# Replacing residues in a minibinder against a DUF3368 protein

The target was a bacterial DUF3368 domain-containing protein: MTDKLTVVITDTSCFIILEKLQALHLLPQLFGNIITTPEIAAEYGNPLPDWVNIQTVTNTELQQQLAQQVDPGEASAIALAAEIDCDYLLTDDKDARKLAAKRGIAIKGSGGVLLLAKELGAIPLLKPYLEKMQQTNFRISSQLIEALLRDAGE

The starting design was a 78-residue minibinder: NKGEEKITEKKLKLHLKRVRKKAYLFPDNEEQMREYIKKLIRFMFPNASEEQFNYLLELGMNEYREMIAKGEKYEVQV

In silico complex, binder last:
Amino acid sequence: MTDKLTVVITDTSCFIILEKLQALHLLPQLFGNIITTPEIAAEYGNPLPDWVNIQTVTNTELQQQLAQQVDPGEASAIALAAEIDCDYLLTDDKDARKLAAKRGIAIKGSGGVLLLAKELGAIPLLKPYLEKMQQTNFRISSQLIEALLRDAGE
Amino acid sequence: NKGEEKITEKKLKLHLKRVRKKAYLFPDNEEQMREYIKKLIRFMFPNASEEQFNYLLELGMNEYREMIAKGEKYEVQV
Repeated sequence: MTDKLTVVITDTSCFIILEKLQALHLLPQLFGNIITTPEIAAEYGNPLPDWVNIQTVTNTELQQQLAQQVDPGEASAIALAAEIDCDYLLTDDKDARKLAAKRGIAIKGSGGVLLLAKELGAIPLLKPYLEKMQQTNFRISSQLIEALLRDAGE
Repeated sequence: NKGEEKITEKKLKLHLKRVRKKAYLFPDNEEQMREYIKKLIRFMFPNASEEQFNYLLELGMNEYREMIAKGEKYEVQV
């Protein structure tokens, strides 16, 4: 096994979505270092697991500039991603994804995290997680479900 | 309101957009959503008078309740 740690910065929505799916534990199975910001920890509202590393943004000027376009939690996550070497920013917010992409920050959403979990064998089947998600306040289009299941070989 | 927070149409639209995006986080917890909106007002409108604050809070809570009543859902991405 490689010793390289995959570093991700996780926003509030990814924590909430995975918690509702009883899948929060997948993050440390998939990624070597799970980082978030104090702003996101406060938004989440519950204690984060001990394996989540909380790191404060140092470039507060960039953070304040981003906060004019996205909410404070999202601004903190993008600013942190711009100043540390991370492999992915985990976010489902379209505006945050767009801003991060403009800065060359690689992104993954909650659907992509679940697909990766299937591909790496952390879960035996993707389909039950997608079905459980449809019974929550989160939406995933039928086209995306079909694409994700195809990619998972289901 | 000279010397007070200027509530422009652009900032108001942004405030309500941020409320809508977060409604999915607290779909059954109106109290927690209220506290989030209060923090958002203090961030976006730091010089708001008490009357401006209460107006923005009421607008935000109405937006949240409308989204919950419509069954609005948060869109998941890849």

All structures and outcomes here were inferred from computational predictions rather than measured.

## The site

The binder's first helix faced an acidic patch that included target E43, D71, D93 and D95, and its second helix lay against target A67 and P72. Its tail, K73 to V78, made backbone hydrogen bonds with target N137, R139 and G109 to G111. The starting design served as the first running best.

## Design 1: Q32D+Y36L

In the binder's second helix, Q32 grazed target Y44 and G45, and Y36 grazed target D71. The predicted binding call for Q32D+Y36L was a large loss. The variant could not be placed confidently. An added negative charge may have suited this acidic surface poorly, but neither replacement was tested alone.

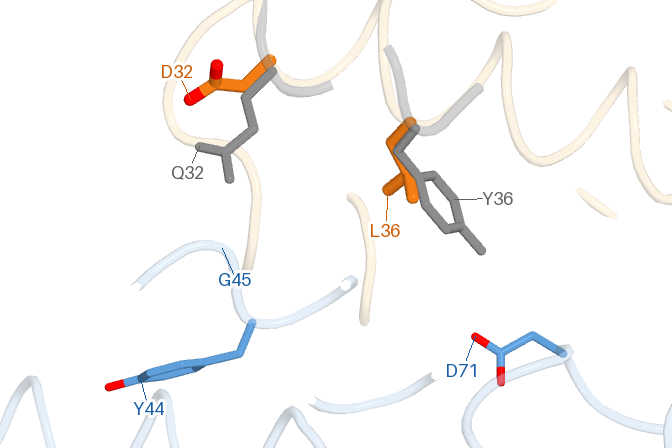
Q32D+Y36L laid onto the earlier pose near target Y44, G45 and D71, with old side chains gray, new ones orange and target residues blue. Each close-up shows one of several predicted models, with close polar atoms joined by dashes; the text goes by what most predictions agree on, which may be fewer bonds.

## Design 2: K22R

Binder K22, in the first helix, formed salt bridges with target E43 and D71. With K22R in place, the binder was predicted to underperform the running best. Arginine preserved the charge, but no reliable pose emerged to explain the loss.

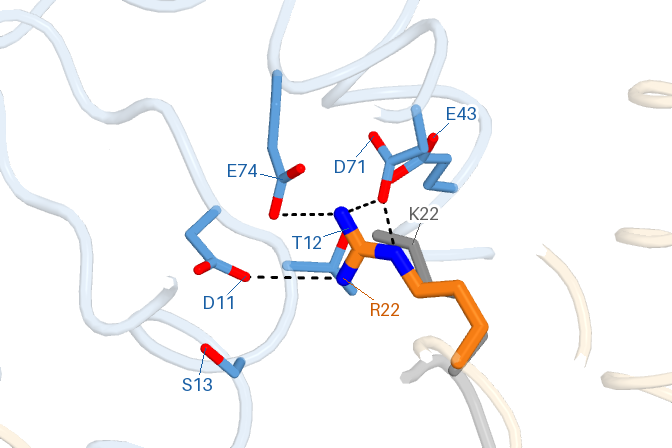
K22R near target D11, E43, D71 and E74.

## Design 3: R18F

Binder R18, in the first helix, hydrogen-bonded to the backbone of target A67 and V70 and rested against D71. R18F was predicted to be favorable for binding and was carried forward. Phenylalanine lay against target Q69, V70 and D71, suggesting that a broad ring suited this stretch better than a flexible, charged side chain.

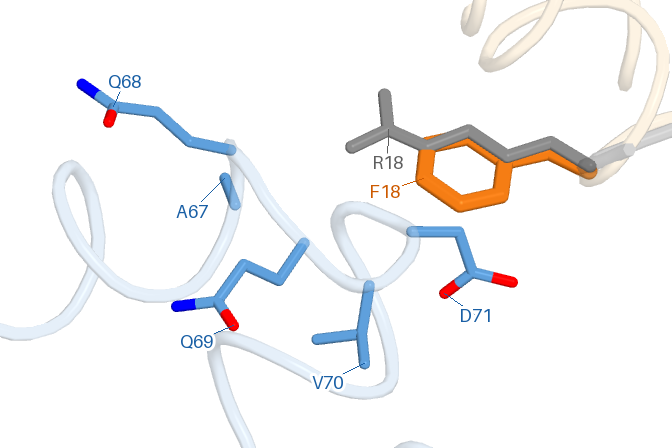
R18F beside target A67 to D71.

## Design 4: K22R

With F18 present, binder K22 still paired with target E43 and D71. Predicted affinity for the K22R variant went down. Arginine added salt bridges to target D11 and E74, while binder Y36 lost a hydrogen bond to target D71 and binder E75 lost its bridge to target K94. Those losses may have offset the gains.

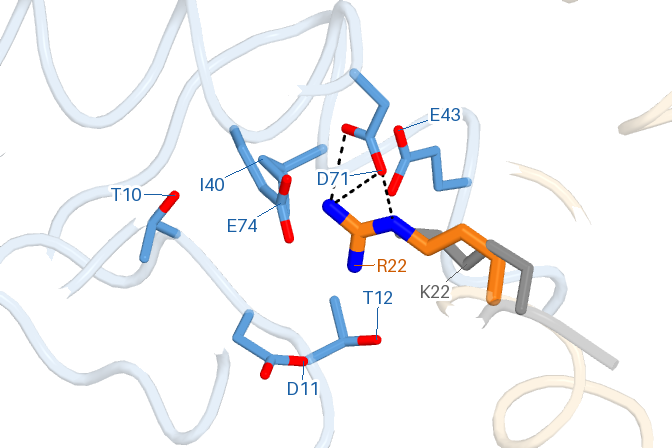
K22R among target D11, I40, E43, D71 and E74.

## Design 5: F43Y

Binder F43, in the second helix, sat against target A67 and P72. Versus the running best, the F43Y variant was predicted to bind about equally well, and it was not kept. Tyrosine touched the same residues, so its hydroxyl apparently added little.

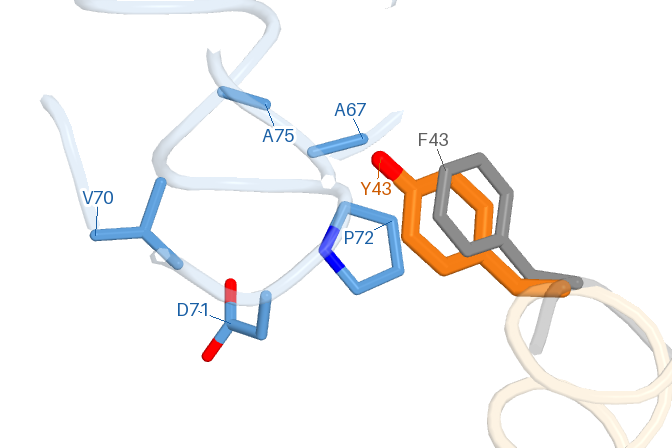
F43Y beside target A67 and P72.

## Design 6: K2P

Binder K2, in the N-terminal loop, had no lasting contact with the target. The K2P variant was modelled as a stronger binder than the running best and took its place. Proline made no lasting contact either, so the contacts did not explain the gain.

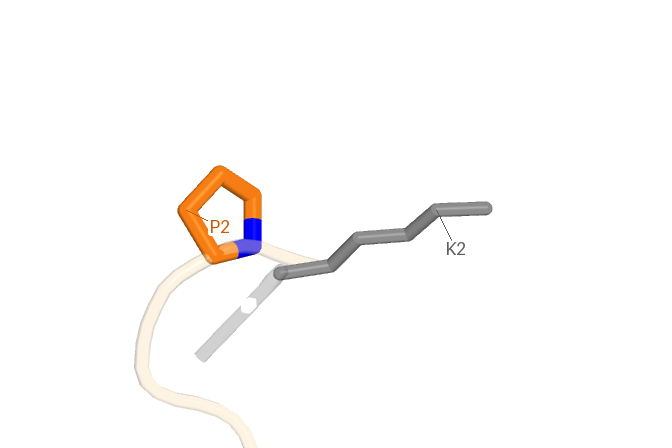
K2P, with no target residue close enough to draw.

## Design 7: F18R+K22N+F43V+V78E

Binder F18 covered target Q69 to D71, K22 paired with target E43 and D71, and F43 met target A67 and P72. The binder's terminal V78 engaged target R97, G109 and L144. The computed binding call for these replacements was a large loss. R18 bridged to target D71 and E78 retained valine's contacts, but N22 and V43 lost their partners. These shorter side chains probably could not reach, though no single cause was isolated.

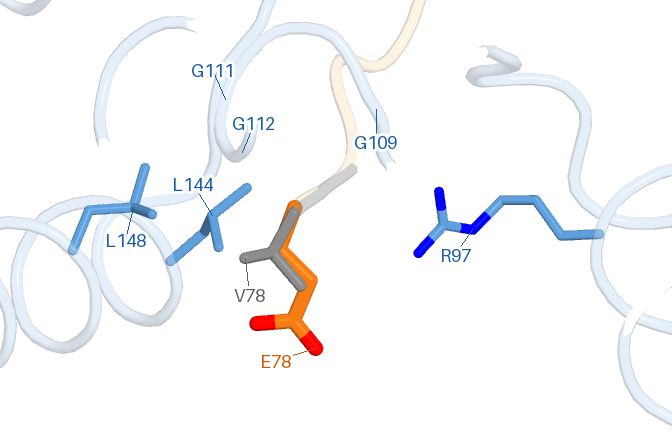
V78E near target R97, G109 and L144.

## Design 8: Y24W+L25Q+L40Y+F43Q

In the binder's first helix, the Y24 backbone bonded to target N137, and L25 nestled against target S13, I16 and F138. In its second, L40 and F43 shared target P72. With Y24W+L25Q+L40Y+F43Q in place, the binder was expected to fall far below the running best. W24 gained packing, but Q25 retained only target I16, while Y40 and Q43 touched only target P72. Placing polar glutamines against nonpolar surfaces may have contributed.

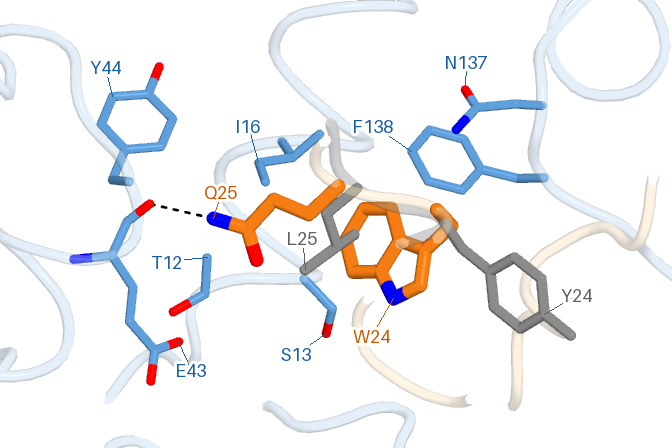
Y24W+L25Q near target S13, I16, N137 and F138.

## Design 9: K22R

In the binder carrying P2, K22 again bridged to target E43 and D71. K22R was computed to be strongly unfavorable for binding. Arginine paired with target D11, D71 and E74 but released E43. That may have deepened the loss, although design 4 had declined with this bridge intact.

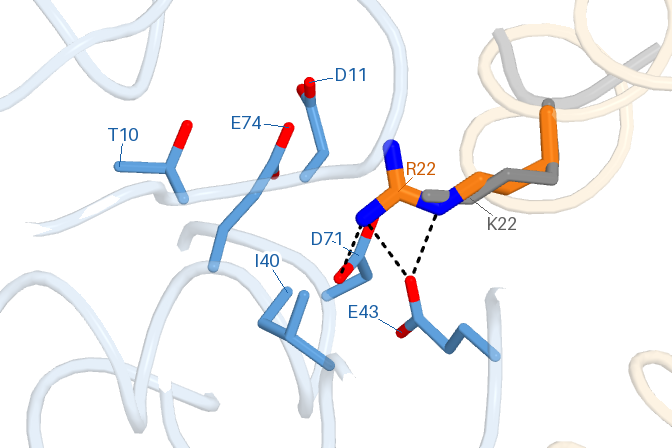
K22R beside target D11, E43, D71 and E74.

## Design 10: E35A+F43Y

In the binder's second helix, E35 had no persistent target partner, while F43 touched target A67 and P72. Predicted affinity for the E35A+F43Y variant went up, and both replacements were kept. Contacts at both positions were unchanged. Since F43Y had been neutral earlier, removing a negative charge may have helped against the acidic site, but E35A was never tested alone.

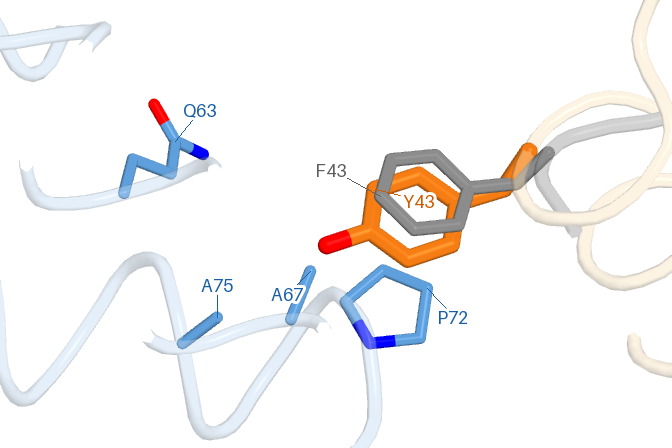
F43Y near target Q63, A67, P72 and A75.

## Design 11: K22R

Binder K22 retained its bridges to target E43 and D71 in the new running best. Versus that design, the K22R variant was predicted to be the weaker binder. Arginine again added target D11 and E74, while binder Y36 lost its hydrogen bond to target D71. Burying charged groups strips away water, a cost that extra salt bridges may not have repaid here.

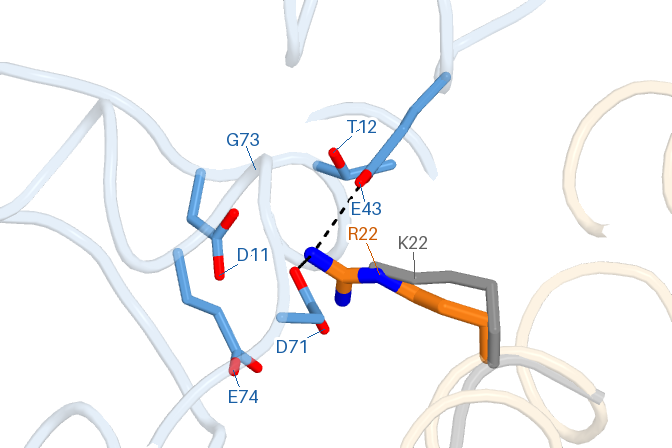
K22R among target D11, E43, D71, G73 and E74.

## Design 12: F18I+L40I+Y43W+E75K

Binder F18 lay along target Q69 to D71, L40 and Y43 met target P72, and the tail's E75 paired with target K94. The combined variant was modelled as a far weaker binder than the running best. I18 reached only target D71, and K75 traded the salt bridge for contact with target R139, while I40 and W43 kept their predecessors' partners. Losing the ring and reversing the charge were both plausible causes.

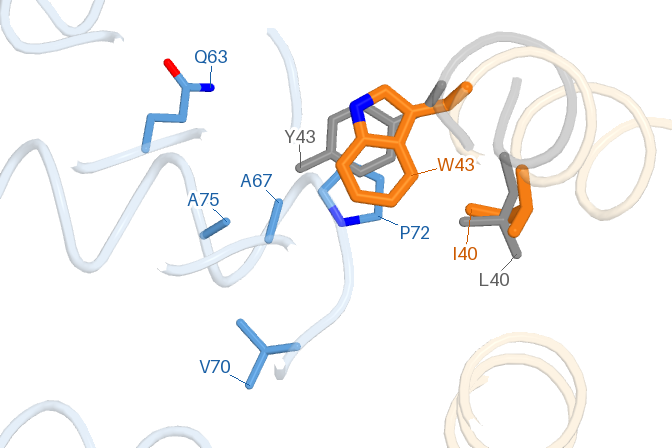
L40I+Y43W near target A67 and P72.

## Design 13: Q77F

In the binder's tail, Q77 leaned on target D92, K94 and R97, and its backbone bonded to target D92, S110 and G111. The predicted binding call for Q77F was essentially no change, so glutamine stayed. Phenylalanine preserved these contacts, suggesting that side-chain polarity mattered little here.

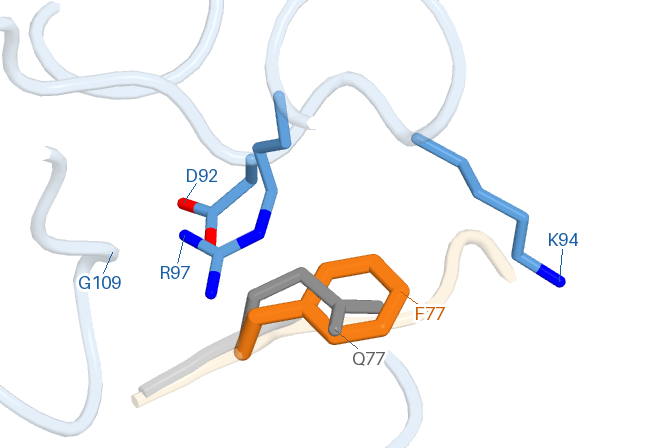
Q77F beside target D92, K94 and R97.

## Design 14: K22R+Q77G

Binder K22 paired with target E43 and D71, while Q77 rested on target D92, K94 and R97. With K22R+Q77G in place, the binder was predicted to underperform the running best. Arginine added bridges to target D11 and E74, and glycine kept the backbone bonds but gave up the packing. Because K22R alone had also fallen short, glycine's effect was unclear.

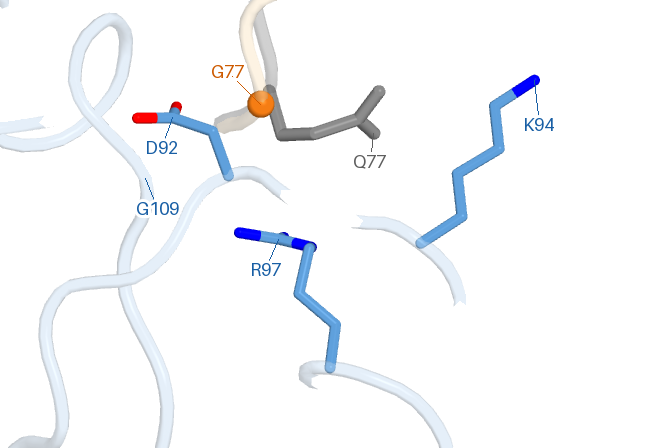
Q77G beside target D92, K94 and R97.

## Design 15: K22R+Y24L+E63A+Q77G

Binder K22 and Q77 began with the same partners as before. Binder Y24 bonded through its backbone to target N137, and E63, in the third helix, had no stable target contact. K22R+Y24L+E63A+Q77G was predicted to be favorable for binding and became the running best.

R22 bridged to target D11, E43, D71 and E74 and also pressed against E43 and E74. L24 and G77 kept their backbone bonds, and A63 remained unengaged. Nearby, binder L25 regained target F138 and binder F26 met target E43. Comparison with design 14 showed that adding Y24L+E63A made the difference, perhaps through closer local packing or reduced negative charge.

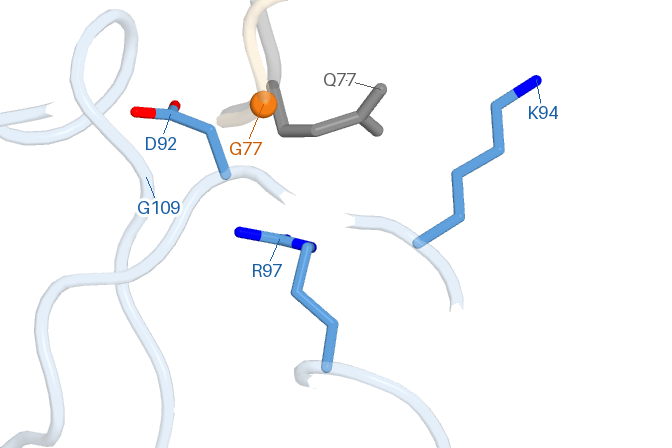
Q77G near target D92, K94, R97 and G109.

## Design 16: L14F+L25I

In the binder's first helix, L14 touched target Q68, and L25 fitted against target T12, S13, I16 and F138. Predicted affinity for the L14F+L25I variant went down sharply. F14 only brushed the target, I25 packed against target I16 alone, and binder R22 lost its bridges to target D11 and D71. Either the bulkier ring or isoleucine's branching near the backbone may have shifted the helix.

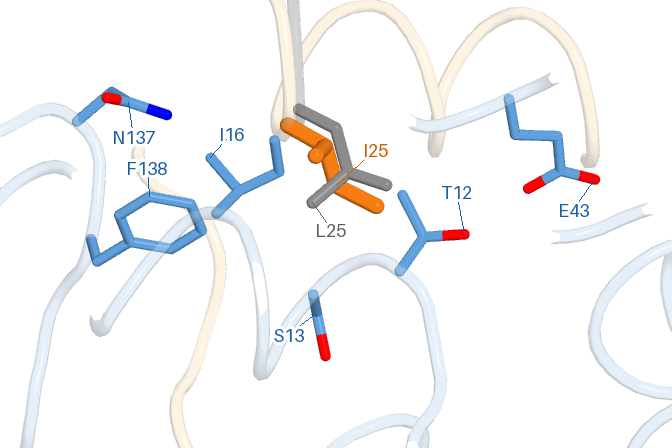
L25I near target T12, S13, I16 and F138.

## Design 17: F18K

Binder F18 still covered target Q69, V70 and D71. Versus the running best, the F18K variant was expected to be by far the weaker binder. Lysine made only a hydrogen bond to the backbone of target V70, and binder L14 and K17 lost their contacts with target Q68 and D95, respectively. Ring packing again seemed more useful here than positive charge.

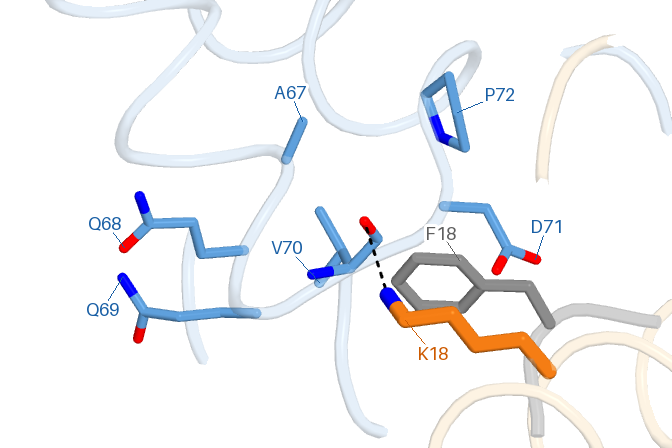
F18K beside target Q68, Q69, V70 and D71.

## The final design

Design 15 was the overall best, with predicted binding far better than at the start. It carried K2P+R18F+K22R+Y24L+E35A+F43Y+E63A+Q77G.

Its sequence was: NPGEEKITEKKLKLHLKFVRKRALLFPDNEEQMRAYIKKLIRYMFPNASEEQFNYLLELGMNAYREMIAKGEKYEVGV

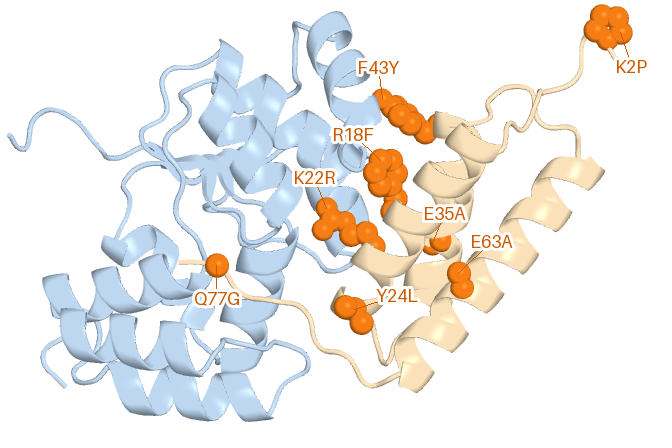
The final complex, with the target pale blue, the binder pale orange and side chains that differ from the start as orange spheres.

## What this target wants from a binder

The predictions favored nonpolar packing around a charged center. Binder position 18 did best with phenylalanine against target Q69 to D71, and worse with arginine or lysine. Leucine at binder position 25, against target I16 and F138, and phenylalanine or tyrosine at 43, against target A67 and P72, also seemed preferred. Glutamine at either position, isoleucine at 25 and valine at 43 looked worth avoiding, though that evidence came from combined replacements.

The acidic patch was met by positive side chains at binder positions 21 and 22. Lysine was the safer choice at 22, since arginine lowered predicted binding whenever it was introduced alone and advanced only in combination with Y24L+E63A+Q77G.

The binder's tail held on through backbone hydrogen bonds and the packing of Y74, V76 and V78, while position 77 tolerated very different residues. Removing binder glutamates outside the interface also accompanied predicted gains, although their individual contributions remained unresolved.